Interviewer: The target is a plastocyanin/azurin family copper-binding protein from Acetobacteraceae.

Target sequence: MRGPIVRLSPGLFLALLPAAATPSVVVPPAVAVDIADFAFGPAEIAVAPGTTIVWTNRDDIPHDVVAADAPRAFRSAPLDTDERFAFRFDREGRFPYYCSLHSRMQGVVVVR

Starting minibinder: QRRRLKDWGQFSAAGREAILLVYKDGTAELVIKNDDGDNIHVDFDVDGLDDDTIMEKAIQIVLLLQ

Backbone model:
Amino acid sequence: MRGPIVRLSPGLFLALLPAAATPSVVVPPAVAVDIADFAFGPAEIAVAPGTTIVWTNRDDIPHDVVAADAPRAFRSAPLDTDERFAFRFDREGRFPYYCSLHSRMQGVVVVR
Amino acid sequence: QRRRLKDWGQFSAAGREAILLVYKDGTAELVIKNDDGDNIHVDFDVDGLDDDTIMEKAIQIVLLLQ
């Protein structure tokens, strides 16, 4: 009786070949917000419609980014140090948010 | 000296929402939501415990603090 050593090719790599469906479009620049010292920096930010905001946690403990109003437009997982969360704001308005782990950590995105 | 997050979950007990954070160093942090003030943070050891035991301890802490 022989047991074959089966070496599987990484066939999943071939299944992930992207189709050429990526459009040539100008992507608006991302705007950064740091999470540091139990605060969003800046706490209030104004952006144009279509702007993506990227939050990066710089603290040694987890934080998250959670929309304050219902229904929640965004909710990140807990972000460990240097982890990031991104969200694109398409509609004009005022979007308060907070860290659900540390509820005094509050911010607002103003889209205008 | 940052703790590295291993896993996390949300749950409710006794009408309170909570988040459980499990760290690679064998500690856990339970964050209990408080509508009227700051969240309550409880650290406890989970080294050598399985996921079900960790969750049972977290639930019991929420129940004791209501």

Designer: The structures and outcomes we discuss are all computed predictions of the interface, not measurements.

Interviewer: What happens when the binder takes N39I and H41M?

Designer: That variant comes out far behind the starting design in the prediction. The binder's N39, in a loop, hydrogen-bonds to the target backbone at S100 and L101, and H41, on strand 4, bonds to the backbone at L101. The greasy replacements cannot supply those bonds, which may be why no reliable placement emerges.

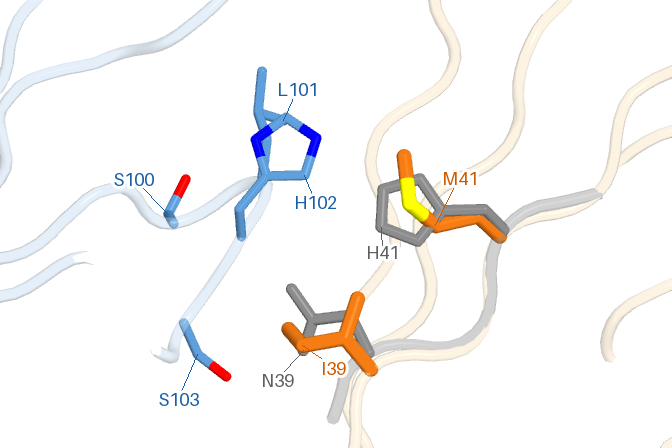
N39I and H41M overlaid on the earlier pose near target S100 to S103, with old side chains gray, new ones orange and target residues blue. In every panel, a dashed line is a polar contact in that particular model; the text goes by what most predictions agree on, which may be fewer bonds.

Interviewer: And the loop mutations R2P, R3Y and D38S?

Designer: They fall far behind, with the binding position uncertain. The binder's R2 originally rests against target D60 and T81, R3 only grazes the surface, and D38 forms a salt bridge with target R104. Serine gives up that charge and proline loses arginine's reach, so either could contribute.

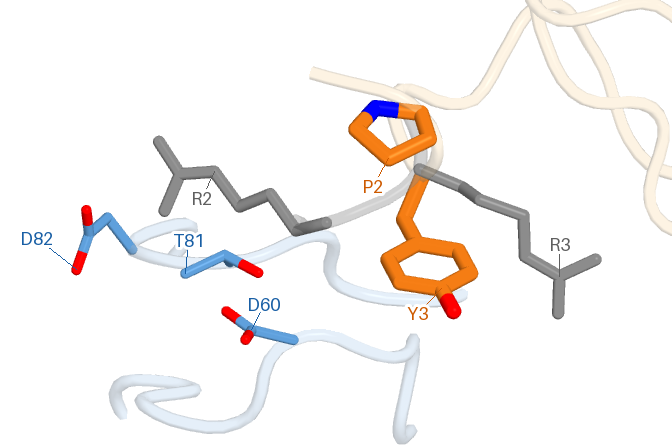
R2P and R3Y overlaid on the earlier pose near target D60, T81 and D82.

Interviewer: What about I19M with K33E?

Designer: This pair comes out ahead in the prediction and becomes the best design so far. On binder strand 2, I19 touches target L101, while the longer methionine also reaches P78. Loop position 33 has no lasting contact before or after. The added hydrophobic contact may help, though the mutations aren't separated.

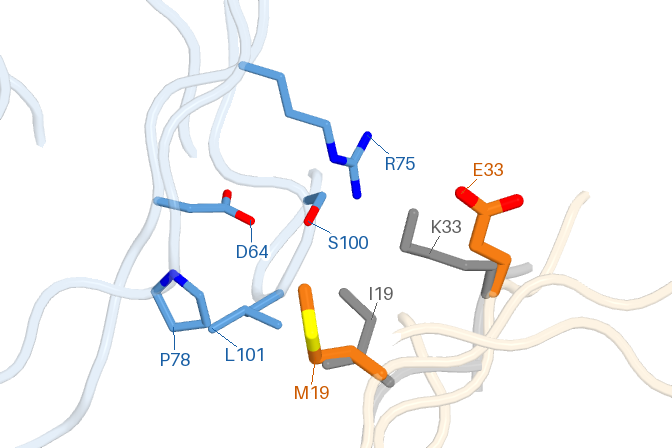
I19M and K33E near target R75, P78, S100 and L101.

Interviewer: Suppose we add G9K and S12E on strand 1, and D47K in a loop.

Designer: The prediction puts that ahead, so all three carry forward. None makes a steady target contact, before or after. Elsewhere, the binder's E17 gains salt bridges with target R72 and R75, and its E33 gains a hydrogen bond to target Y98. The effect looks indirect, and the contacts don't show how it arises.

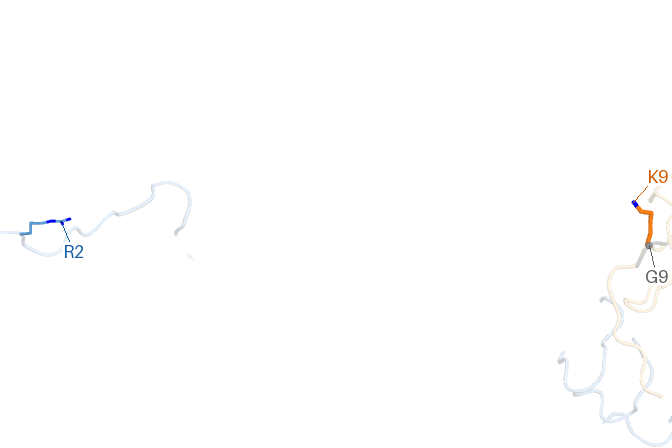
G9K with the target's R2.

Interviewer: How do R4D, Q10H and N39Q fare?

Designer: They land far behind, without a dependable pose. In the best design so far, the binder's R4 pairs with target D80, Q10 lies against target R75, and N39 bonds to target S103 as well as the nearby backbone. Aspartate at position 4 would put like charges together, one plausible cause.

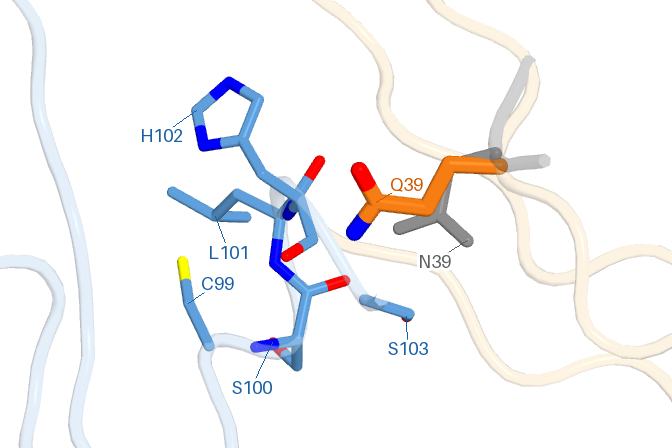
N39Q overlaid on the earlier pose near target C99 to S103.

Interviewer: And Q10D, M19K and N39T?

Designer: The variant comes out far behind in the prediction. The binder's D10 hardly meets target R75, K19 keeps target L101 but loses P78, and the shorter T39 skims the loop that asparagine bonded to. The whole binder shifts and its E17 salt bridges disappear, so the damage extends beyond the mutated sites.

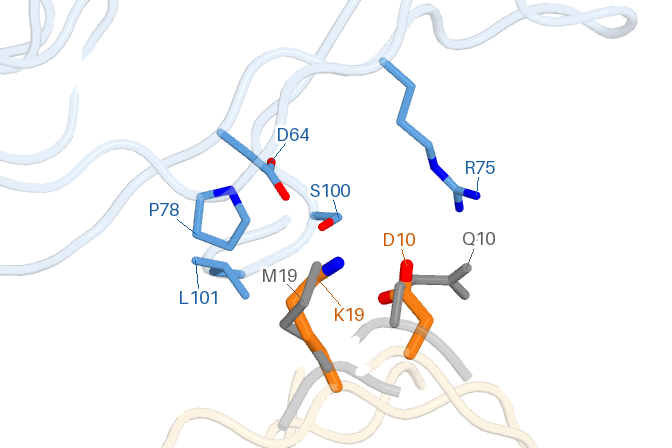
M19K and Q10D near target D64, R75, P78 and L101.

Interviewer: What do Q10W, M19I and E33Q do?

Designer: They trail the best design so far. The binder's W10 touches target S100 as well as R75, and I19 keeps methionine's partners. But Q33 trades the bond to target Y98 for one to the S100 backbone, and the binder's N39 loses its bonds to target L101 and S103. Those losses may outweigh the added contact.

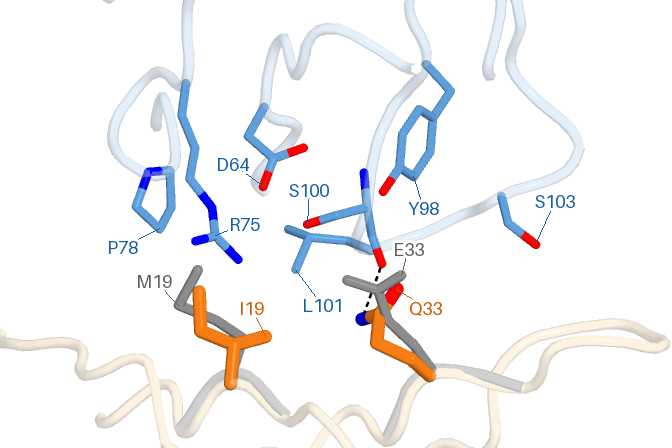
M19I and E33Q near target P78, Y98, S100 and L101.

Interviewer: How about L5I and G37D, both in loops?

Designer: That pair comes out behind. The binder's I5 retains leucine's backbone bond to target D80 and adds contact with P62 and P78, while position 37 stays marginal. However, the binder's E33 lets go of target Y98 and S100. A local gain can apparently come with a cost elsewhere.

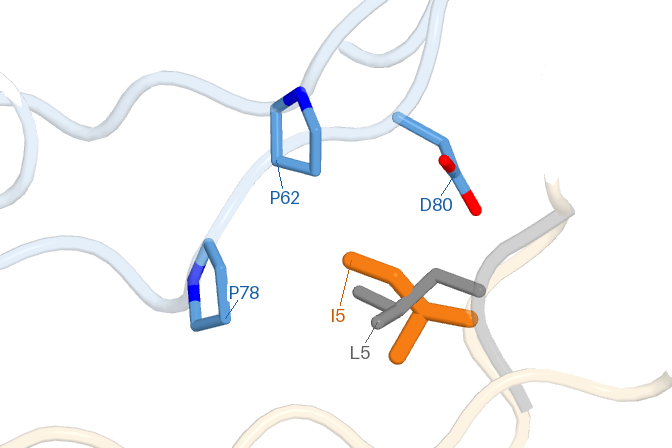
L5I near target P62, P78 and D80.

Interviewer: What follows from R2Y and R3A?

Designer: The prediction places them far behind and cannot settle on a pose. The binder's R2 lies against target D60 and hydrogen-bonds to T81, whereas R3 only brushes target D80. I suspect replacing R2 matters more, since a long, positive side chain suits that acidic neighborhood.

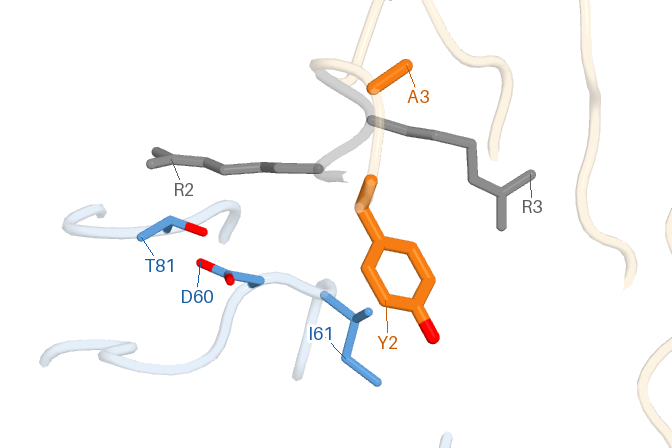
R2Y and R3A overlaid on the earlier pose near target D60, I61 and T81.

Interviewer: And V31L with D38I?

Designer: Together they finish far behind, with no trustworthy placement. The binder's V31, on strand 3, sits against target L101, where a larger leucine might crowd. Isoleucine at 38 also removes the charge that pairs with target R104, as the earlier serine did.

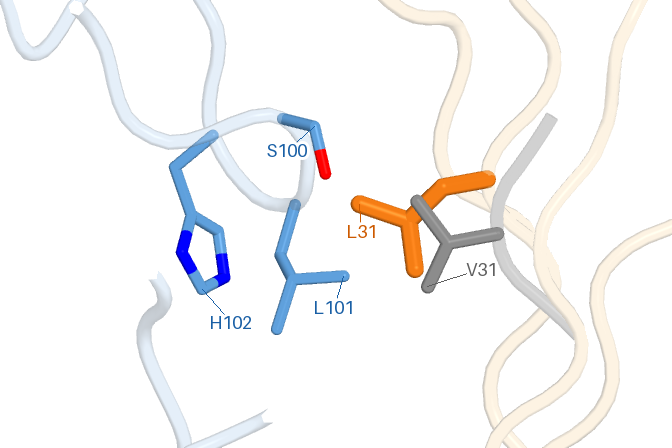
V31L near target S100, L101 and H102.

Interviewer: What happens with Q10Y and M19T?

Designer: This variant comes out ahead in the prediction and is now the best design so far. Where the binder's Q10 simply touched target R75, tyrosine lies against R75 and P78 and hydrogen-bonds to D64 and the S76 backbone. The smaller T19 keeps target L101 but gives up P78. Tyrosine's ring and hydroxyl seem well suited to this mixed surface, although threonine may share the credit.

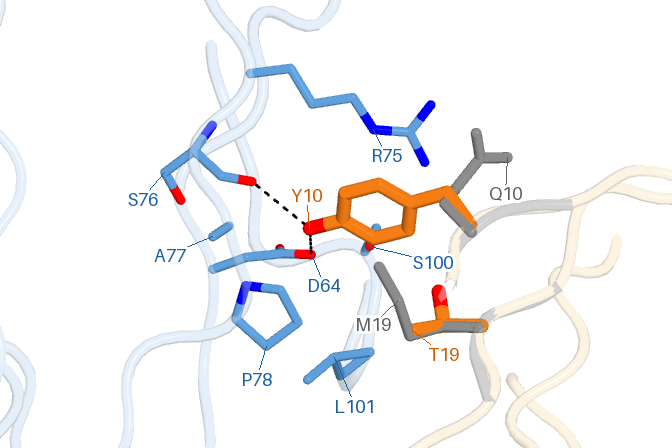
Q10Y and M19T near target D64, R75, S76, P78 and L101.

Interviewer: From there, what about E17Q and N39I?

Designer: They fall behind. On binder strand 2, neutral Q17 loses the salt bridges to target R72 and R75. I39 touches target L101 and H102 but makes none of asparagine's hydrogen bonds, and the binder's D38 loses its pairing with target R104. Nonpolar contact doesn't appear to compensate.

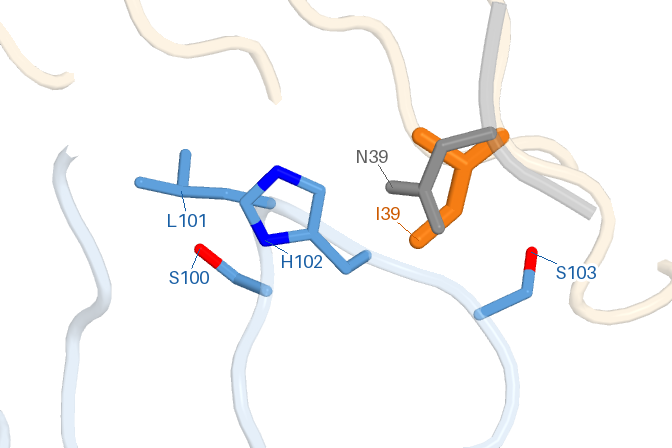
N39I near target S100 to S103.

Interviewer: And L21F with E33K?

Designer: That leaves the variant far behind, its pose unresolved. The binder's L21, on strand 2, meets target P78, and phenylalanine may be too bulky there. Lysine reverses the charge of E33, which bonds to target Y98. The starting design does find a pose with K33, so lysine alone may not explain this.

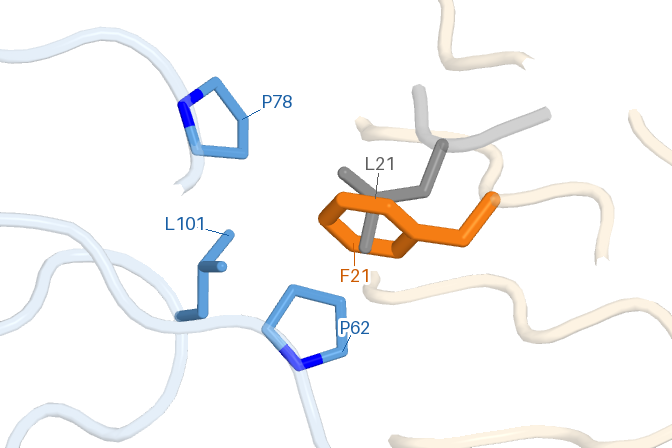
L21F near target P62, P78 and L101.

Interviewer: How do R3E and R4Y compare?

Designer: They come out far behind in the prediction. The binder's E3 has no lasting contact, and Y4 merely grazes target D80, arginine's salt-bridge partner. Neighboring R2 also loses target D60 and T81. New bonds from the binder's E33 to target R75 and from G37 to S103 evidently don't offset this loosened end.

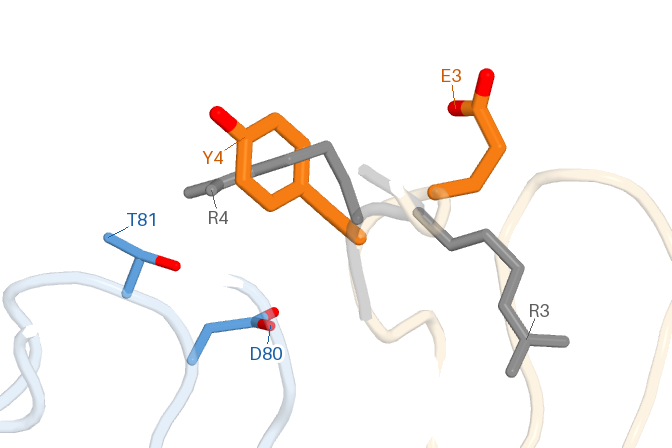
R4Y and R3E near target D80 and T81.

Interviewer: What about E33R and N39Q?

Designer: The prediction has them behind. The binder's R33 still bonds to target Y98, and Q39 bonds to target L101 and S103 instead of S100 and S103. Yet the salt bridges from binder E17 to target R75 and from binder D38 to target R104 vanish. The longer side chains may disturb their neighbors.

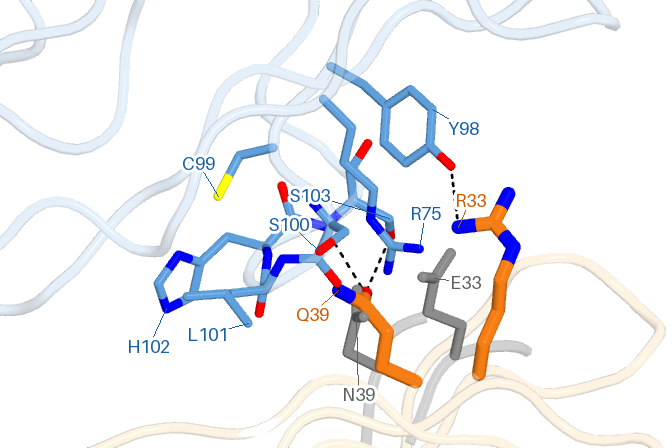
N39Q and E33R near target R75, Y98, L101 and S103.

Interviewer: And W8E with E33I?

Designer: Far behind is where they come out, with no clear binding position. The binder's W8, on strand 1, covers target A77 and P78, a nonpolar patch that glutamate would probably suit poorly. Isoleucine at 33 also cannot provide the hydrogen bond to target Y98.

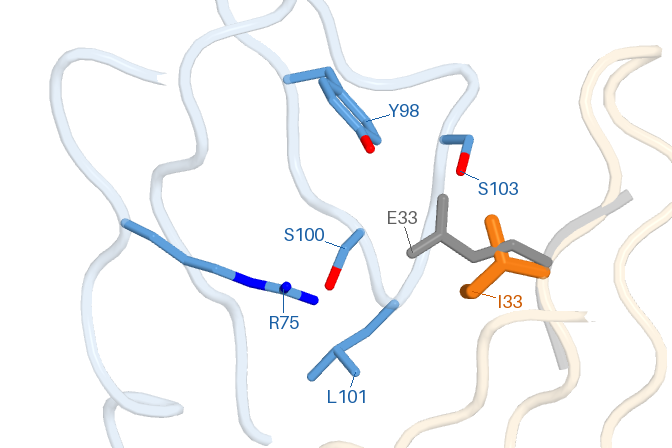
E33I overlaid on the earlier pose near target R75, Y98 and S100.

Interviewer: What do R2K, Y10R and T19I give?

Designer: A variant that comes out behind. The binder's K2 keeps target D60 but loses T81. R10 makes a salt bridge with target D64, but loses P78 and brings positive charge close to R75, while I19 picks up P78. The binder's E17 also loses target R72, and E33 loses Y98 and S100. Arginine at 10 may repel as well as attract.

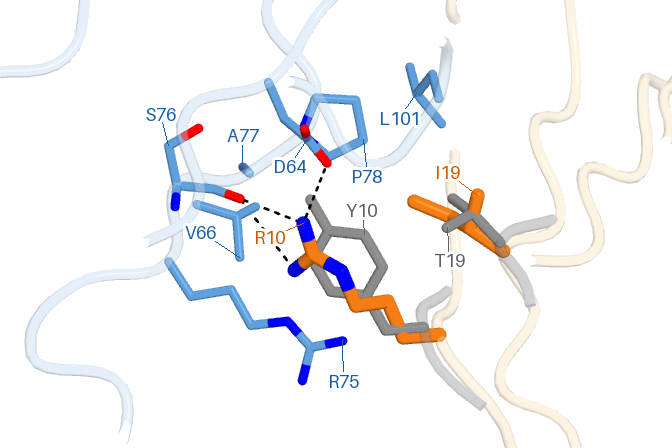
Y10R and T19I near target D64, R75, S76, P78 and L101.

Interviewer: How about R4K with N39Q?

Designer: These conservative mutations come out behind in the prediction. The binder's K4 keeps its charge but scarcely reaches target D80. Q39 still bonds to target S100 and S103, and G37 gains a backbone bond to S103, but the binder's D38 loses target R104 and E33 loses S100. Length and shape seem to matter alongside chemistry.

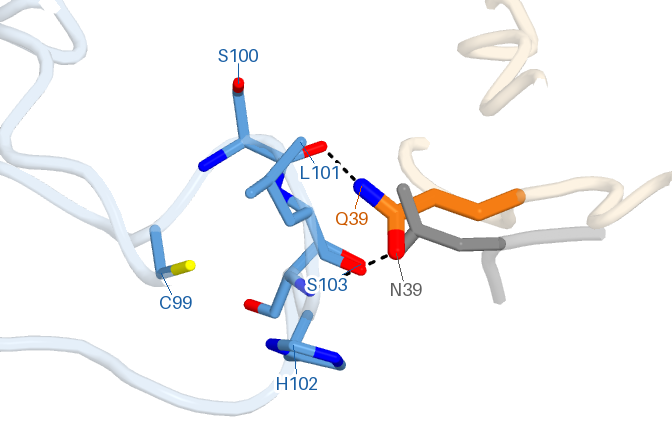
N39Q near target C99 to S103.

Interviewer: Which design is best overall?

Designer: The one carrying G9K, Q10Y, S12E, I19T, K33E and D47K. It comes out far ahead of the start, with a confidently predicted interface.

Its sequence is: QRRRLKDWKYFEAAGREATLLVYKDGTAELVIENDDGDNIHVDFDVKGLDDDTIMEKAIQIVLLLQ

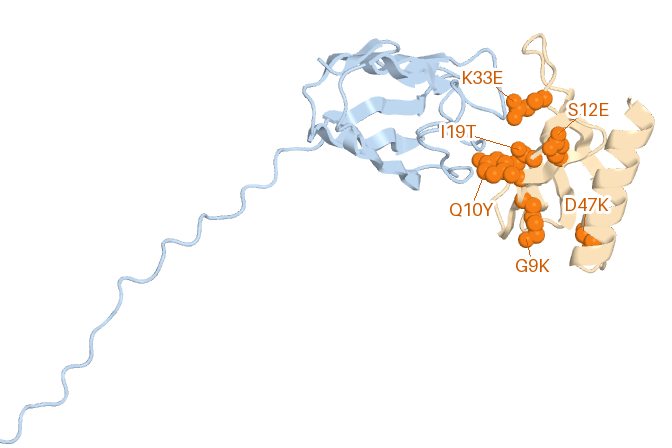
The final complex, with the target pale blue, the binder pale orange and side chains that differ from the start as orange spheres.

Interviewer: What does this target want from a binder?

Designer: The predictions favor a nonpolar center with well-matched polar contacts around it. The binder's W8 and L21 cover target P78, Y23 meets P62, and the compact T19 and V31 meet L101. Tyrosine at binder position 10 offers both a ring for target R75 and P78 and hydrogen bonding to D64 and S76.

Around that center, they favor arginines at binder positions 2 and 4, facing target D60, T81 and D80, with L5 bonding to D80 through its backbone. They favor acids at binder 17, for target R72 and R75, at 38, for R104, and at 33, for a hydrogen bond to Y98. The binder's N39 and H41 hold the backbone of the target loop around S100 and L101.

They argue against removing those charges, swapping hydrogen-bonding side chains for greasy ones, or adding bulk at binder 21 and 31. Every variant that replaces N39 falls behind, even with glutamine. Since the mutations always come in groups, each of these preferences remains an inference.